# Designing a minibinder for an IPExxxVDY family protein

The target is an IPExxxVDY family protein from Reichenbachiella, or possibly one domain of it.

Target sequence: MSRSVKKLKLKADYSYDFHLIGIISQSKDYTVSWAINRALDIGLKKESDLEVDLKNAEKLTISNFVFENDFRRFTLLANKVLTETAMTQKLFVPSLGTFDFLLKIEEFEETSDLELLFTALRRSEKIDSIVKLDVKKIKEKESFLF

Starting binder sequence: NEEDEKVYVIEDDDQMLYYLDSDDKEIKALAHQSNDDPDKYEAFIRYFNKKDPDDQEMIKKEFDSIEEAKAFLREKIAEYL

Backbone model:
Amino acid sequence: MSRSVKKLKLKADYSYDFHLIGIISQSKDYTVSWAINRALDIGLKKESDLEVDLKNAEKLTISNFVFENDFRRFTLLANKVLTETAMTQKLFVPSLGTFDFLLKIEEFEETSDLELLFTALRRSEKIDSIVKLDVKKIKEKESFLF
Amino acid sequence: NEEDEKVYVIEDDDQMLYYLDSDDKEIKALAHQSNDDPDKYEAFIRYFNKKDPDDQEMIKKEFDSIEEAKAFLREKIAEYL
């Protein structure tokens, strides 16, 4: 039943049918990943960094943690990046510079428990604040289509 | 140096996001519904002086309305500019 609904879902280019959460935390990426794993009972693991090509031939490498089960895929991304010179921090998504991390949630099935996940995240001791973001209002929203 | 300053604002009825990054300072600000109390609104702001690490401030304060949280942030941002 639920698989047939998921199977029929068609994505248009730039559909933006995922959830995006902004995370404020002064903890390191692996600490934030651990805190999310405990809060949501999932298993984010460090994956290969994402490489992003900038318009001026500059590249960013973005710390990347991923967990996927039958219902959802979670991707935790660091928003701050050190350049090779280490003198300037660059942002993965500059318009979202308020946030230290971004959590992308892709749902493979429609579920009713997403608000419970947000509630659990809000209670984590390693997370200072979270905000649900409207992806379509973000200037750099194409950066999330990887 | 004004050419190196970046300011980003996203604001709607339910929240305000503010980020400033310049050669000498960084400001992160957020007004949103409180994580702890759905009837309250949180204003969060962090100021960091890049040329003096001891000159920094982080304030988290709750308000009864989003408008009060935003007004607090606007005042604090103006003080750091």
């Amino acid at each position: 039943m639920s698989r047939s609904v998921k199977k029929l879902k068609l994505k248009a280019d730039y559909s933006y049918d995922f959830h995006l959460i902004g995370i404020i935390s002064q903890s390191k990426d692996y600490t934030v990943s651990w805190a999310i794993n405990r809060a949501l009972d999932i298993g984010l693991k460090k994956e290969s960094d994402l490489e992003v090509d900038l318009k001026n031939a500059e590249k960013l490498t973005i710390s990347n943690f991923v967990f996927e089960n039958d219902f959802r895929r979670f991707t935790l991304l660091a928003n701050k990046v050190l350049t090779e010179t280490a003198m300037t921090q660059k942002l993965f998504v500059p318009s979202l510079g308020t946030f230290d991390f971004l959590l992308k949630i892709e749902e493979f099935e429609e579920t009713s428990d997403l608000e419970l996940l947000f509630t659990a995240l809000r209670r984590s001791e390693k997370i200072d604040s979270i905000v649900k973001l409207d992806v379509k209002k973000i200037k750099e929203k194409e950066s999330f289509l990887f | 140096n004004e050419e190196d300053e970046k300011v980003y604002v996203i604001e709607d009825d339910d929240q305000m996001l503010y980020y400033l990054d310049s050669d000498d300072k960084e400001i992160k600000a957020l007004a949103h519904q409180s994580n702890d109390d759905p009837d309250k609104y949180e204003a969060f702001i962090r100021y960091f002086n890049k040329k003096d690490p001891d000159d920094q401030e982080m304030i988290k304060k709750e308000f009864d309305s989003i408008e009060e949280a935003k007004a607090f942030l606007r005042e604090k941002i103006a003080e750091y500019l």

All structures here are computed, and each outcome is a judgment of the predicted interface, with nothing measured.

## Candidate 1

Problem: The binder's Glu26 forms a salt bridge with target Lys80, while its Leu30 and Asn35 rest against target Val131 and Arg122. What do E26A, L30T and N35D do together?

Solution: The candidate ranks far lower than the starting design and finds no reliable docking position. Removing a charge pair and shrinking a hydrophobic side chain could both contribute.

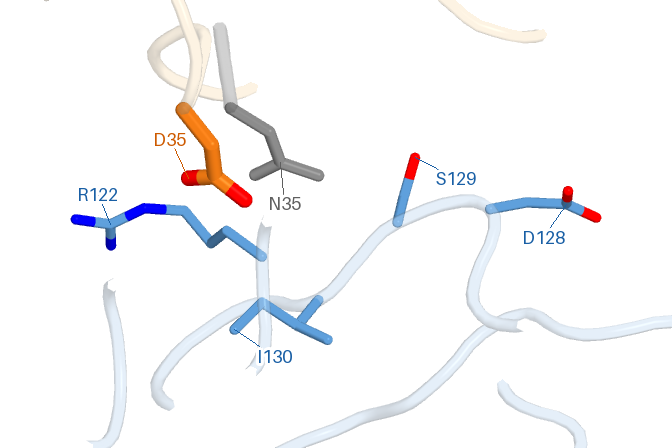
N35D laid onto the earlier pose, with the old side chain gray, the new one orange, and target Arg122, Asp128, Ser129 and Ile130 blue. Each close-up shows one of several predicted models, with close polar atoms joined by dashes; the description keeps to bonds found in a majority of the models.

## Candidate 2

Problem: Binder Gln15 grazes target residues 131–133, Glu26 pairs with target Lys80, and Arg46 lies against target Gln26. How do the conservative mutations Q15N, E26D and R46K fare?

Solution: Predicted affinity decreases. Asn15 and Asp26 make no lasting contact, and Lys46 only brushes Gln26. The shorter side chains probably lack the reach.

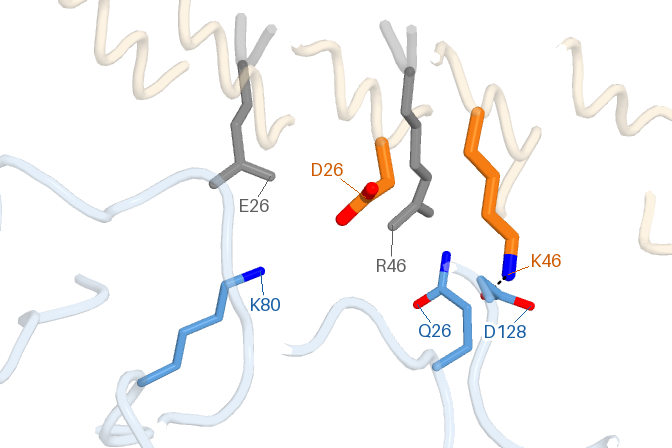
R46K and E26D with target Gln26, Lys80 and Asp128.

## Candidate 3

Problem: Binder Tyr8 covers target Pro94 and Ser95, Tyr19 covers Leu91, Gly97 and Thr98, and Ala29 skims Thr98. What follows from Y8T, Y19I and A29H?

Solution: This candidate comes out far behind in the prediction, with no trustworthy placement. Losing two broad aromatic rings may be costly, though His29 could share the blame.

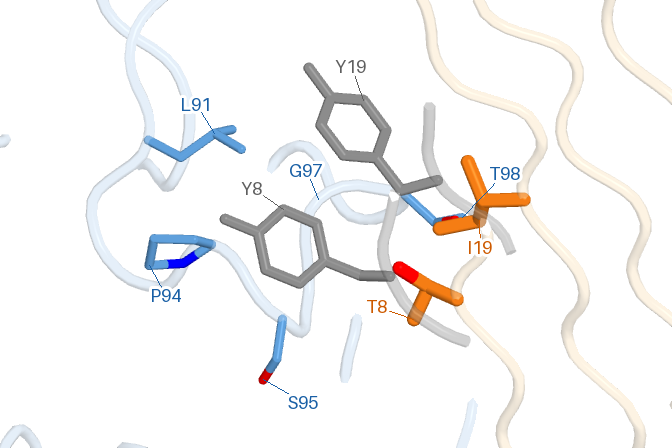
Y19I and Y8T with target Leu91, Pro94, Ser95, Gly97 and Thr98.

## Candidate 4

Problem: Binder Asp21 has no persistent partner on the target. Does D21E matter?

Solution: It is expected to help, and the candidate becomes the current lead. Glu21 just reaches target Gln89, while binder Tyr8 gains contact with target Leu91 and Asn35 gains a backbone hydrogen bond with target Arg122. The benefit may be indirect.

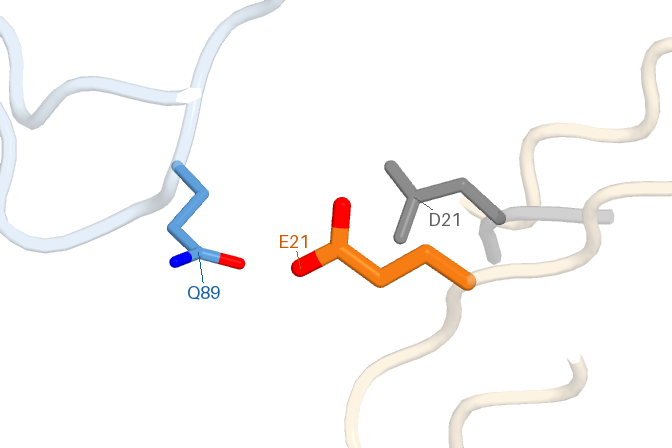
D21E with target Gln89.

## Candidate 5

Problem: Binder Met58 sits against target Asp128. What happens with M58K?

Solution: Predicted affinity is lower than for the current lead. Lys58 forms a salt bridge with Asp128 and a hydrogen bond with target Gln26, and binder Arg46 pairs with target Asp100. However, Arg46 loses its own bond to Gln26, and binder Asn35 loses its bond to Arg122. The new pairs may not repay those losses.

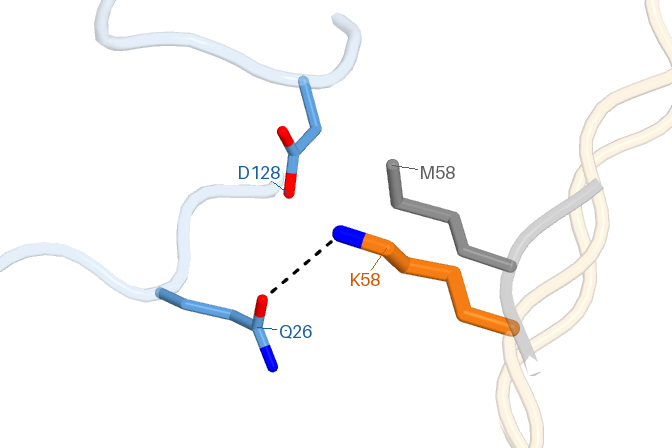
M58K with target Gln26 and Asp128.

## Candidate 6

Problem: Binder Tyr18 makes a backbone hydrogen bond with target Thr98, Glu21 grazes Gln89, and Phe44 contacts target Ile24, Asp128 and Ser129. Where do Y18S, E21G and F44R leave the design?

Solution: It ranks higher and becomes the current lead. Ser18 keeps the backbone bond, Gly21 sits clear of the target, and Arg44 hydrogen-bonds to Ser129. Binder Ala29 and Arg46 gain bonds to Thr98, and Arg46 pairs with target Asp100. This polar network plausibly explains the gain, but no single mutation can be credited.

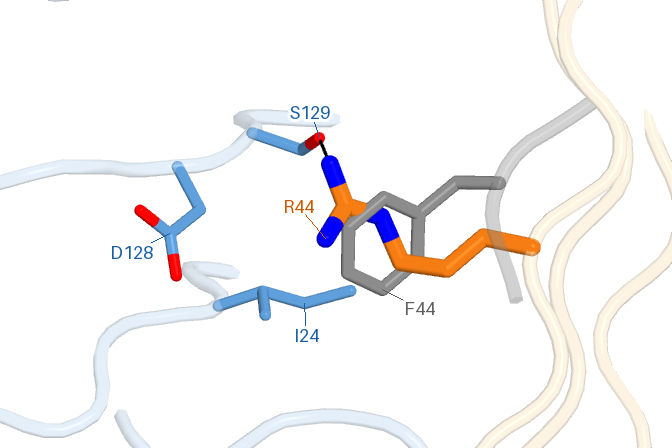
F44R with target Ile24, Asp128 and Ser129.

## Candidate 7

Problem: Binder Tyr19 now leans on target Leu91 and Gly97. What is the effect of Y19H alone?

Solution: The mutation is expected to hurt. His19 keeps Gly97 but loses Leu91, and new contacts from binder Leu17 and Lys28 do not compensate. A smaller, more polar ring probably suits the leucine less well.

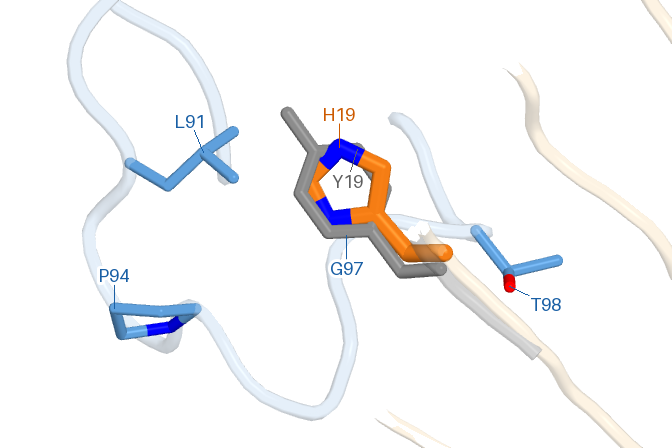
Y19H with target Leu91, Pro94, Gly97 and Thr98.

## Candidate 8

Problem: Binder Tyr8 meets target Pro94 and Ser95, Tyr19 meets Leu91 and Gly97, and His32 meets Val131. How does the design respond to Y8K, Y19F and H32Y?

Solution: Predicted affinity falls sharply, and no dependable pose emerges. Lysine lacks a flat face to lay over proline, which is one possible cause among the three mutations.

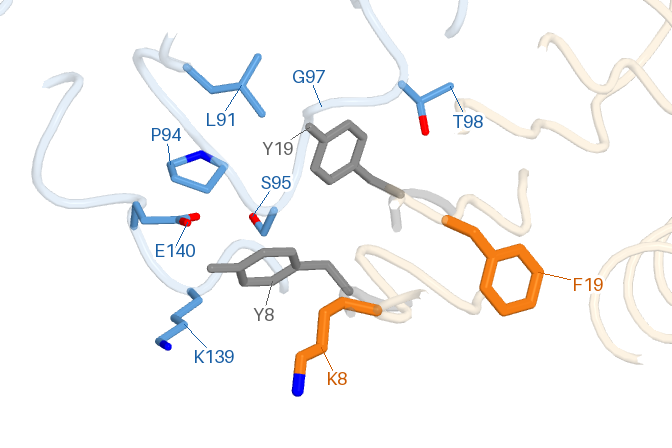
Y19F and Y8K laid onto the earlier pose, with target Leu91, Pro94, Ser95, Gly97 and Thr98.

## Candidate 9

Problem: Binder Ile10 lightly touches target Ser95, Leu96, Lys137 and Ile138. Asp12 pairs with Lys137, and Leu30 contacts target Phe99 and Val131. What comes of I10Y, D12E and L30I?

Solution: The candidate ranks far lower. Tyr10 lies against Lys137, Ile30 keeps both partners, and Glu12 retains the salt bridge but approaches target Asp134. Repulsion between the acids may contribute, though the contacts hardly explain so large a drop.

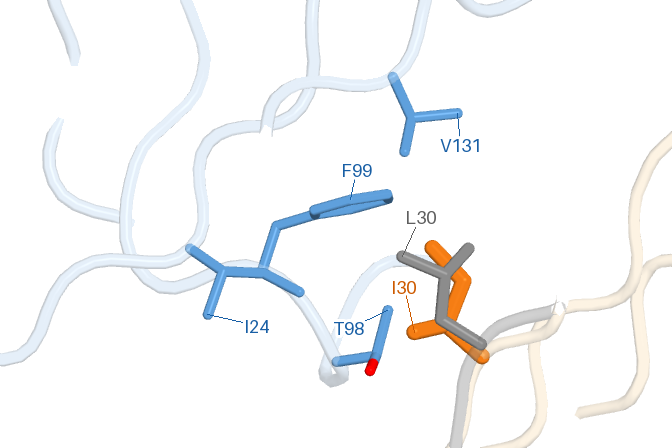
L30I with target Ile24, Thr98, Phe99 and Val131.

## Candidate 10

Problem: Binder Tyr19 contacts target Leu91 and Gly97, Ala29 and Arg46 both hydrogen-bond to Thr98, and Arg46 pairs with Asp100. What do Y19F, A29R and R46A bring?

Solution: Predicted affinity is much lower. Phe19 preserves its contacts, but Arg29 only skims Thr98 and Ala46 reaches nothing. Losing two hydrogen bonds and a salt bridge is the likelier cause.

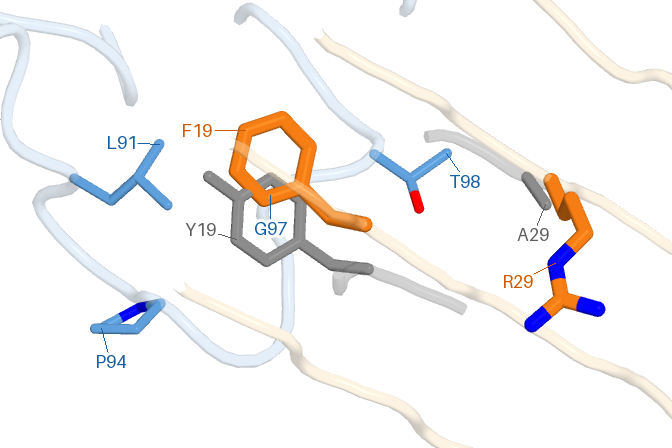
Y19F and A29R with target Leu91, Pro94, Gly97 and Thr98.

## Candidate 11

Problem: Binder Glu11 brushes target Lys137, Asp12 pairs with it, and Arg46 holds target Thr98 and Asp100. How do E11D, D12E and R46H compare with the current lead?

Solution: They come out far behind in the prediction. Asp11 loses touch, Glu12 keeps the salt bridge, and His46 merely grazes target Gln26. Shorter and mostly neutral, histidine seems a poor substitute for this arginine.

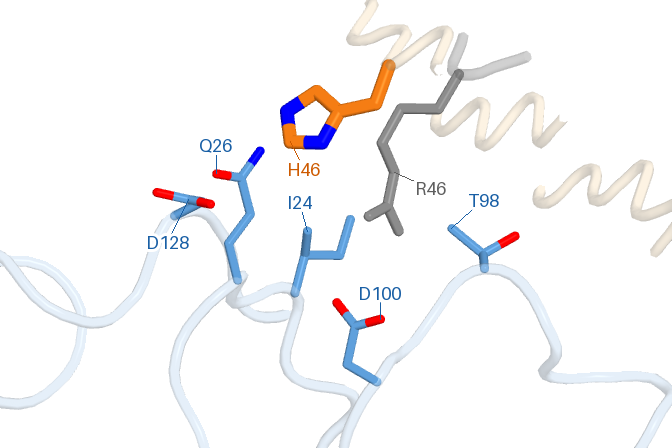
R46H with target Ile24, Gln26, Thr98, Asp100 and Asp128.

## Candidate 12

Problem: Binder Ser18 and Arg46 bond to target Thr98, and Arg46 also to Asp100. Binder Asn35 contacts target Arg122 and bonds to the Ile130 backbone. What about S18D, N35A and R46H?

Solution: The set is expected to hurt greatly, and its docking is uncertain. Alanine cannot form side-chain hydrogen bonds, so with Arg46 also gone, two separate anchors are probably weakened.

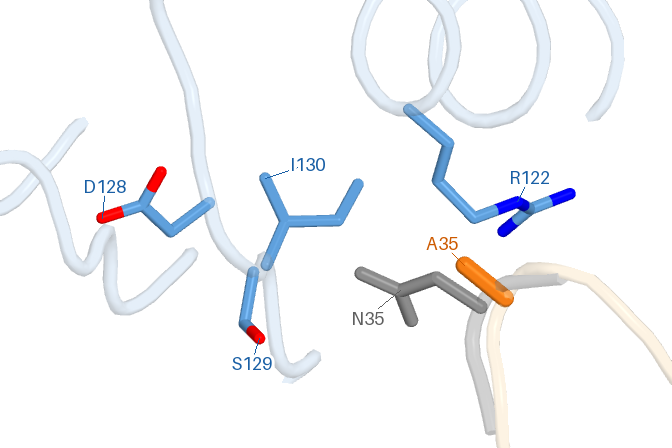
N35A laid onto the earlier pose, with target Arg122, Asp128, Ser129 and Ile130.

## Candidate 13

Problem: Binder Ile10 sits loosely by target Ser95, Leu96, Lys137 and Ile138. Glu26 grazes target Lys80, and Arg44 bonds to Ser129. How do I10M, E26F and R44N change things?

Solution: Predicted affinity decreases steeply. Met10 brushes only Leu96 and Lys137, Phe26 settles against target Gln89, and Asn44 loses the Ser129 bond. Binder Gln15 and Ser18 also lose their bonds to target Lys132 and Thr98, so the new packing apparently cannot replace the missing hydrogen bonds.

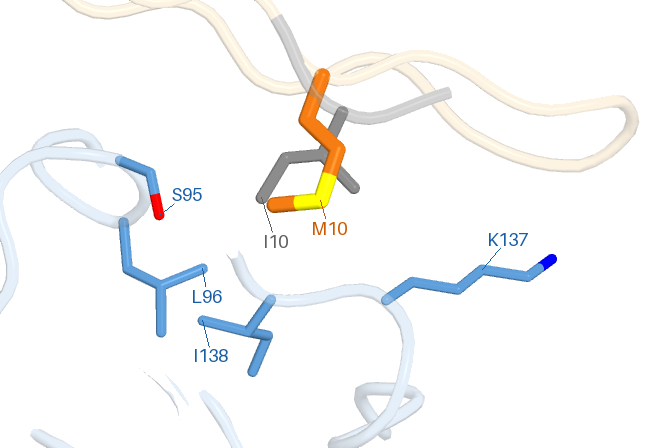
I10M with target Ser95, Leu96, Lys137 and Ile138.

## Candidate 14

Problem: Binder Ser18 has a backbone bond to target Thr98, Leu30 contacts Phe99 and Val131, and Lys60 has no regular partner. What results from S18Y, L30V and K60R?

Solution: The candidate comes out ahead in the prediction and becomes the current lead. Tyr18 only grazes Thr98, Val30 lightly touches target Ile24, Thr98 and Val131, and Arg60 stays free. Binder His32 and Asn35 gain hydrogen bonds to target Ser129, while Arg44 shifts its bond to the Asp128 backbone. The smaller valine may let this region settle, although its effect is not isolated.

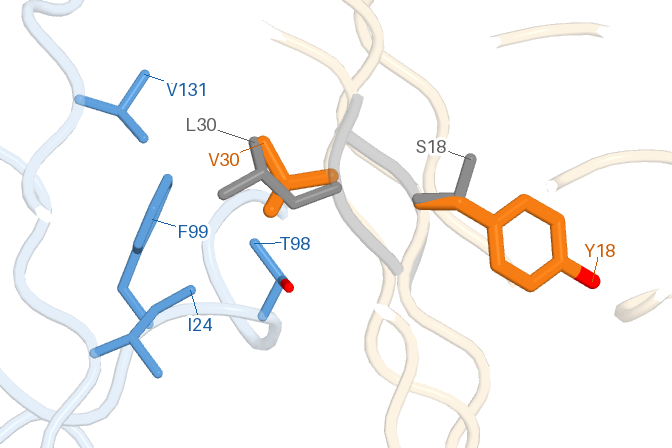
L30V and S18Y with target Ile24, Thr98, Phe99 and Val131.

## Candidate 15

Problem: Binder Tyr8 covers target Pro94 and Ser95, and Tyr19 covers Leu91 and Gly97. Binder Lys28 rests on target Thr98, near the like-charged Lys80. What do Y8N, Y19H and K28S do?

Solution: The candidate ranks lower. Asn8 bonds to the Pro94 backbone and still contacts Ser95, but His19 again loses Leu91, and Ser28 only skims Gly97 and Thr98. The lost packing seems to outweigh any relief from charge repulsion.

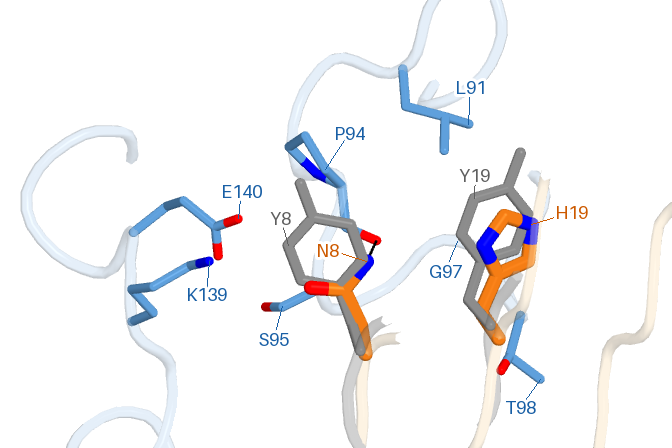
Y19H and Y8N with target Leu91, Pro94, Ser95, Gly97 and Thr98.

## Candidate 16

Problem: Binder Glu42 hydrogen-bonds to target Ser129. Does E42D make a difference?

Solution: Predicted affinity is lower, and Asp42 makes no consistent contact. The charge is unchanged, so a side chain one carbon shorter probably just falls short of the serine.

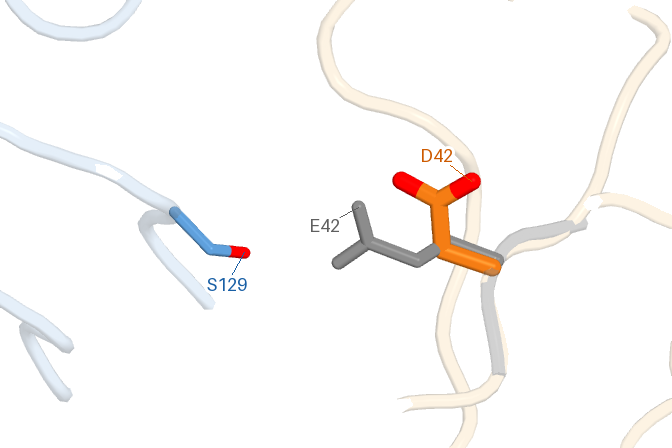
E42D with target Ser129.

## Candidate 17

Problem: Binder Tyr19 contacts target Leu91 and Gly97, while Gly21 and Phe48 have no regular partners. How do Y19H, G21E and F48K fare?

Solution: They rank far lower, and the binder shifts position. His19 bonds to target Thr98, Glu21 stays free, and Lys48 meets target Gln26. Binder Tyr8 leaves target Pro94 and Ser95, and Ile10 leaves Ile138. New contacts from binder Asp14 and Gln15 apparently cannot offset the lost hydrophobic packing.

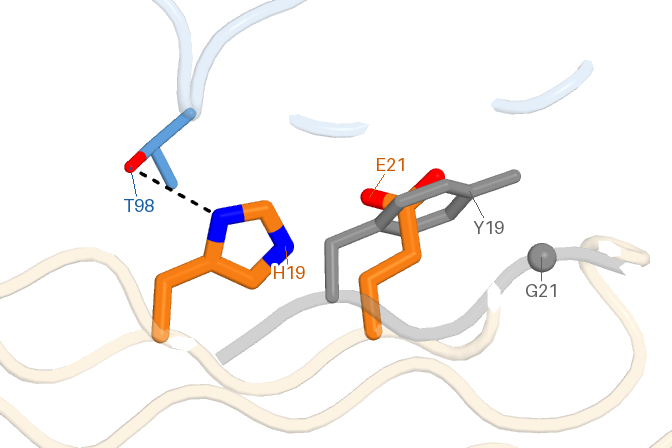
Y19H and G21E with target Thr98, the old binder laid onto the new pose.

## What the target wants

The best design is candidate 14, which ranks far higher than the start and has a confidently predicted interface. Its net mutations are D21G, L30V, F44R and K60R.

Final binder sequence: NEEDEKVYVIEDDDQMLYYLGSDDKEIKAVAHQSNDDPDKYEARIRYFNKKDPDDQEMIRKEFDSIEEAKAFLREKIAEYL

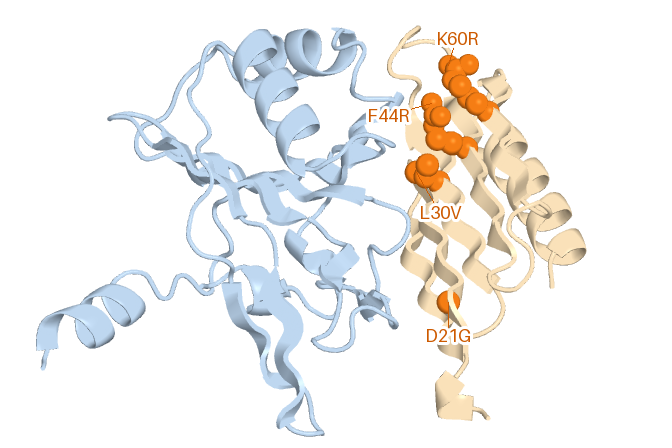
The final complex, with the target pale blue, the binder pale orange, and side chains that differ from the start as orange spheres.

The predictions favor aromatic and hydrophobic side chains along one part of the interface: binder Tyr8 on target Pro94 and Ser95, Tyr19 on Leu91 and Gly97, Ile10 on Ile138, and Leu17 on Phe99. Nearby, binder Asp12 pairs with target Lys137, and Gln15 bonds to the Lys132 backbone.

They also favor polar side chains with enough reach. Binder His32, Asn35 and Glu42 converge on target Ser129, Arg44 bonds to the Asp128 backbone, and Arg46 links Thr98 and Asp100. Small residues at binder positions 29 and 30 appear to fit beside target Thr98.

The clearest things to avoid, each tested alone, are histidine at binder position 19, aspartate at 42 and lysine at 58. Every candidate replacing Tyr8 or Arg46 also ranks lower, though always with other mutations present. Overall, the predictions favor preserving this packing and hydrogen-bond network over adding a contact that disturbs it.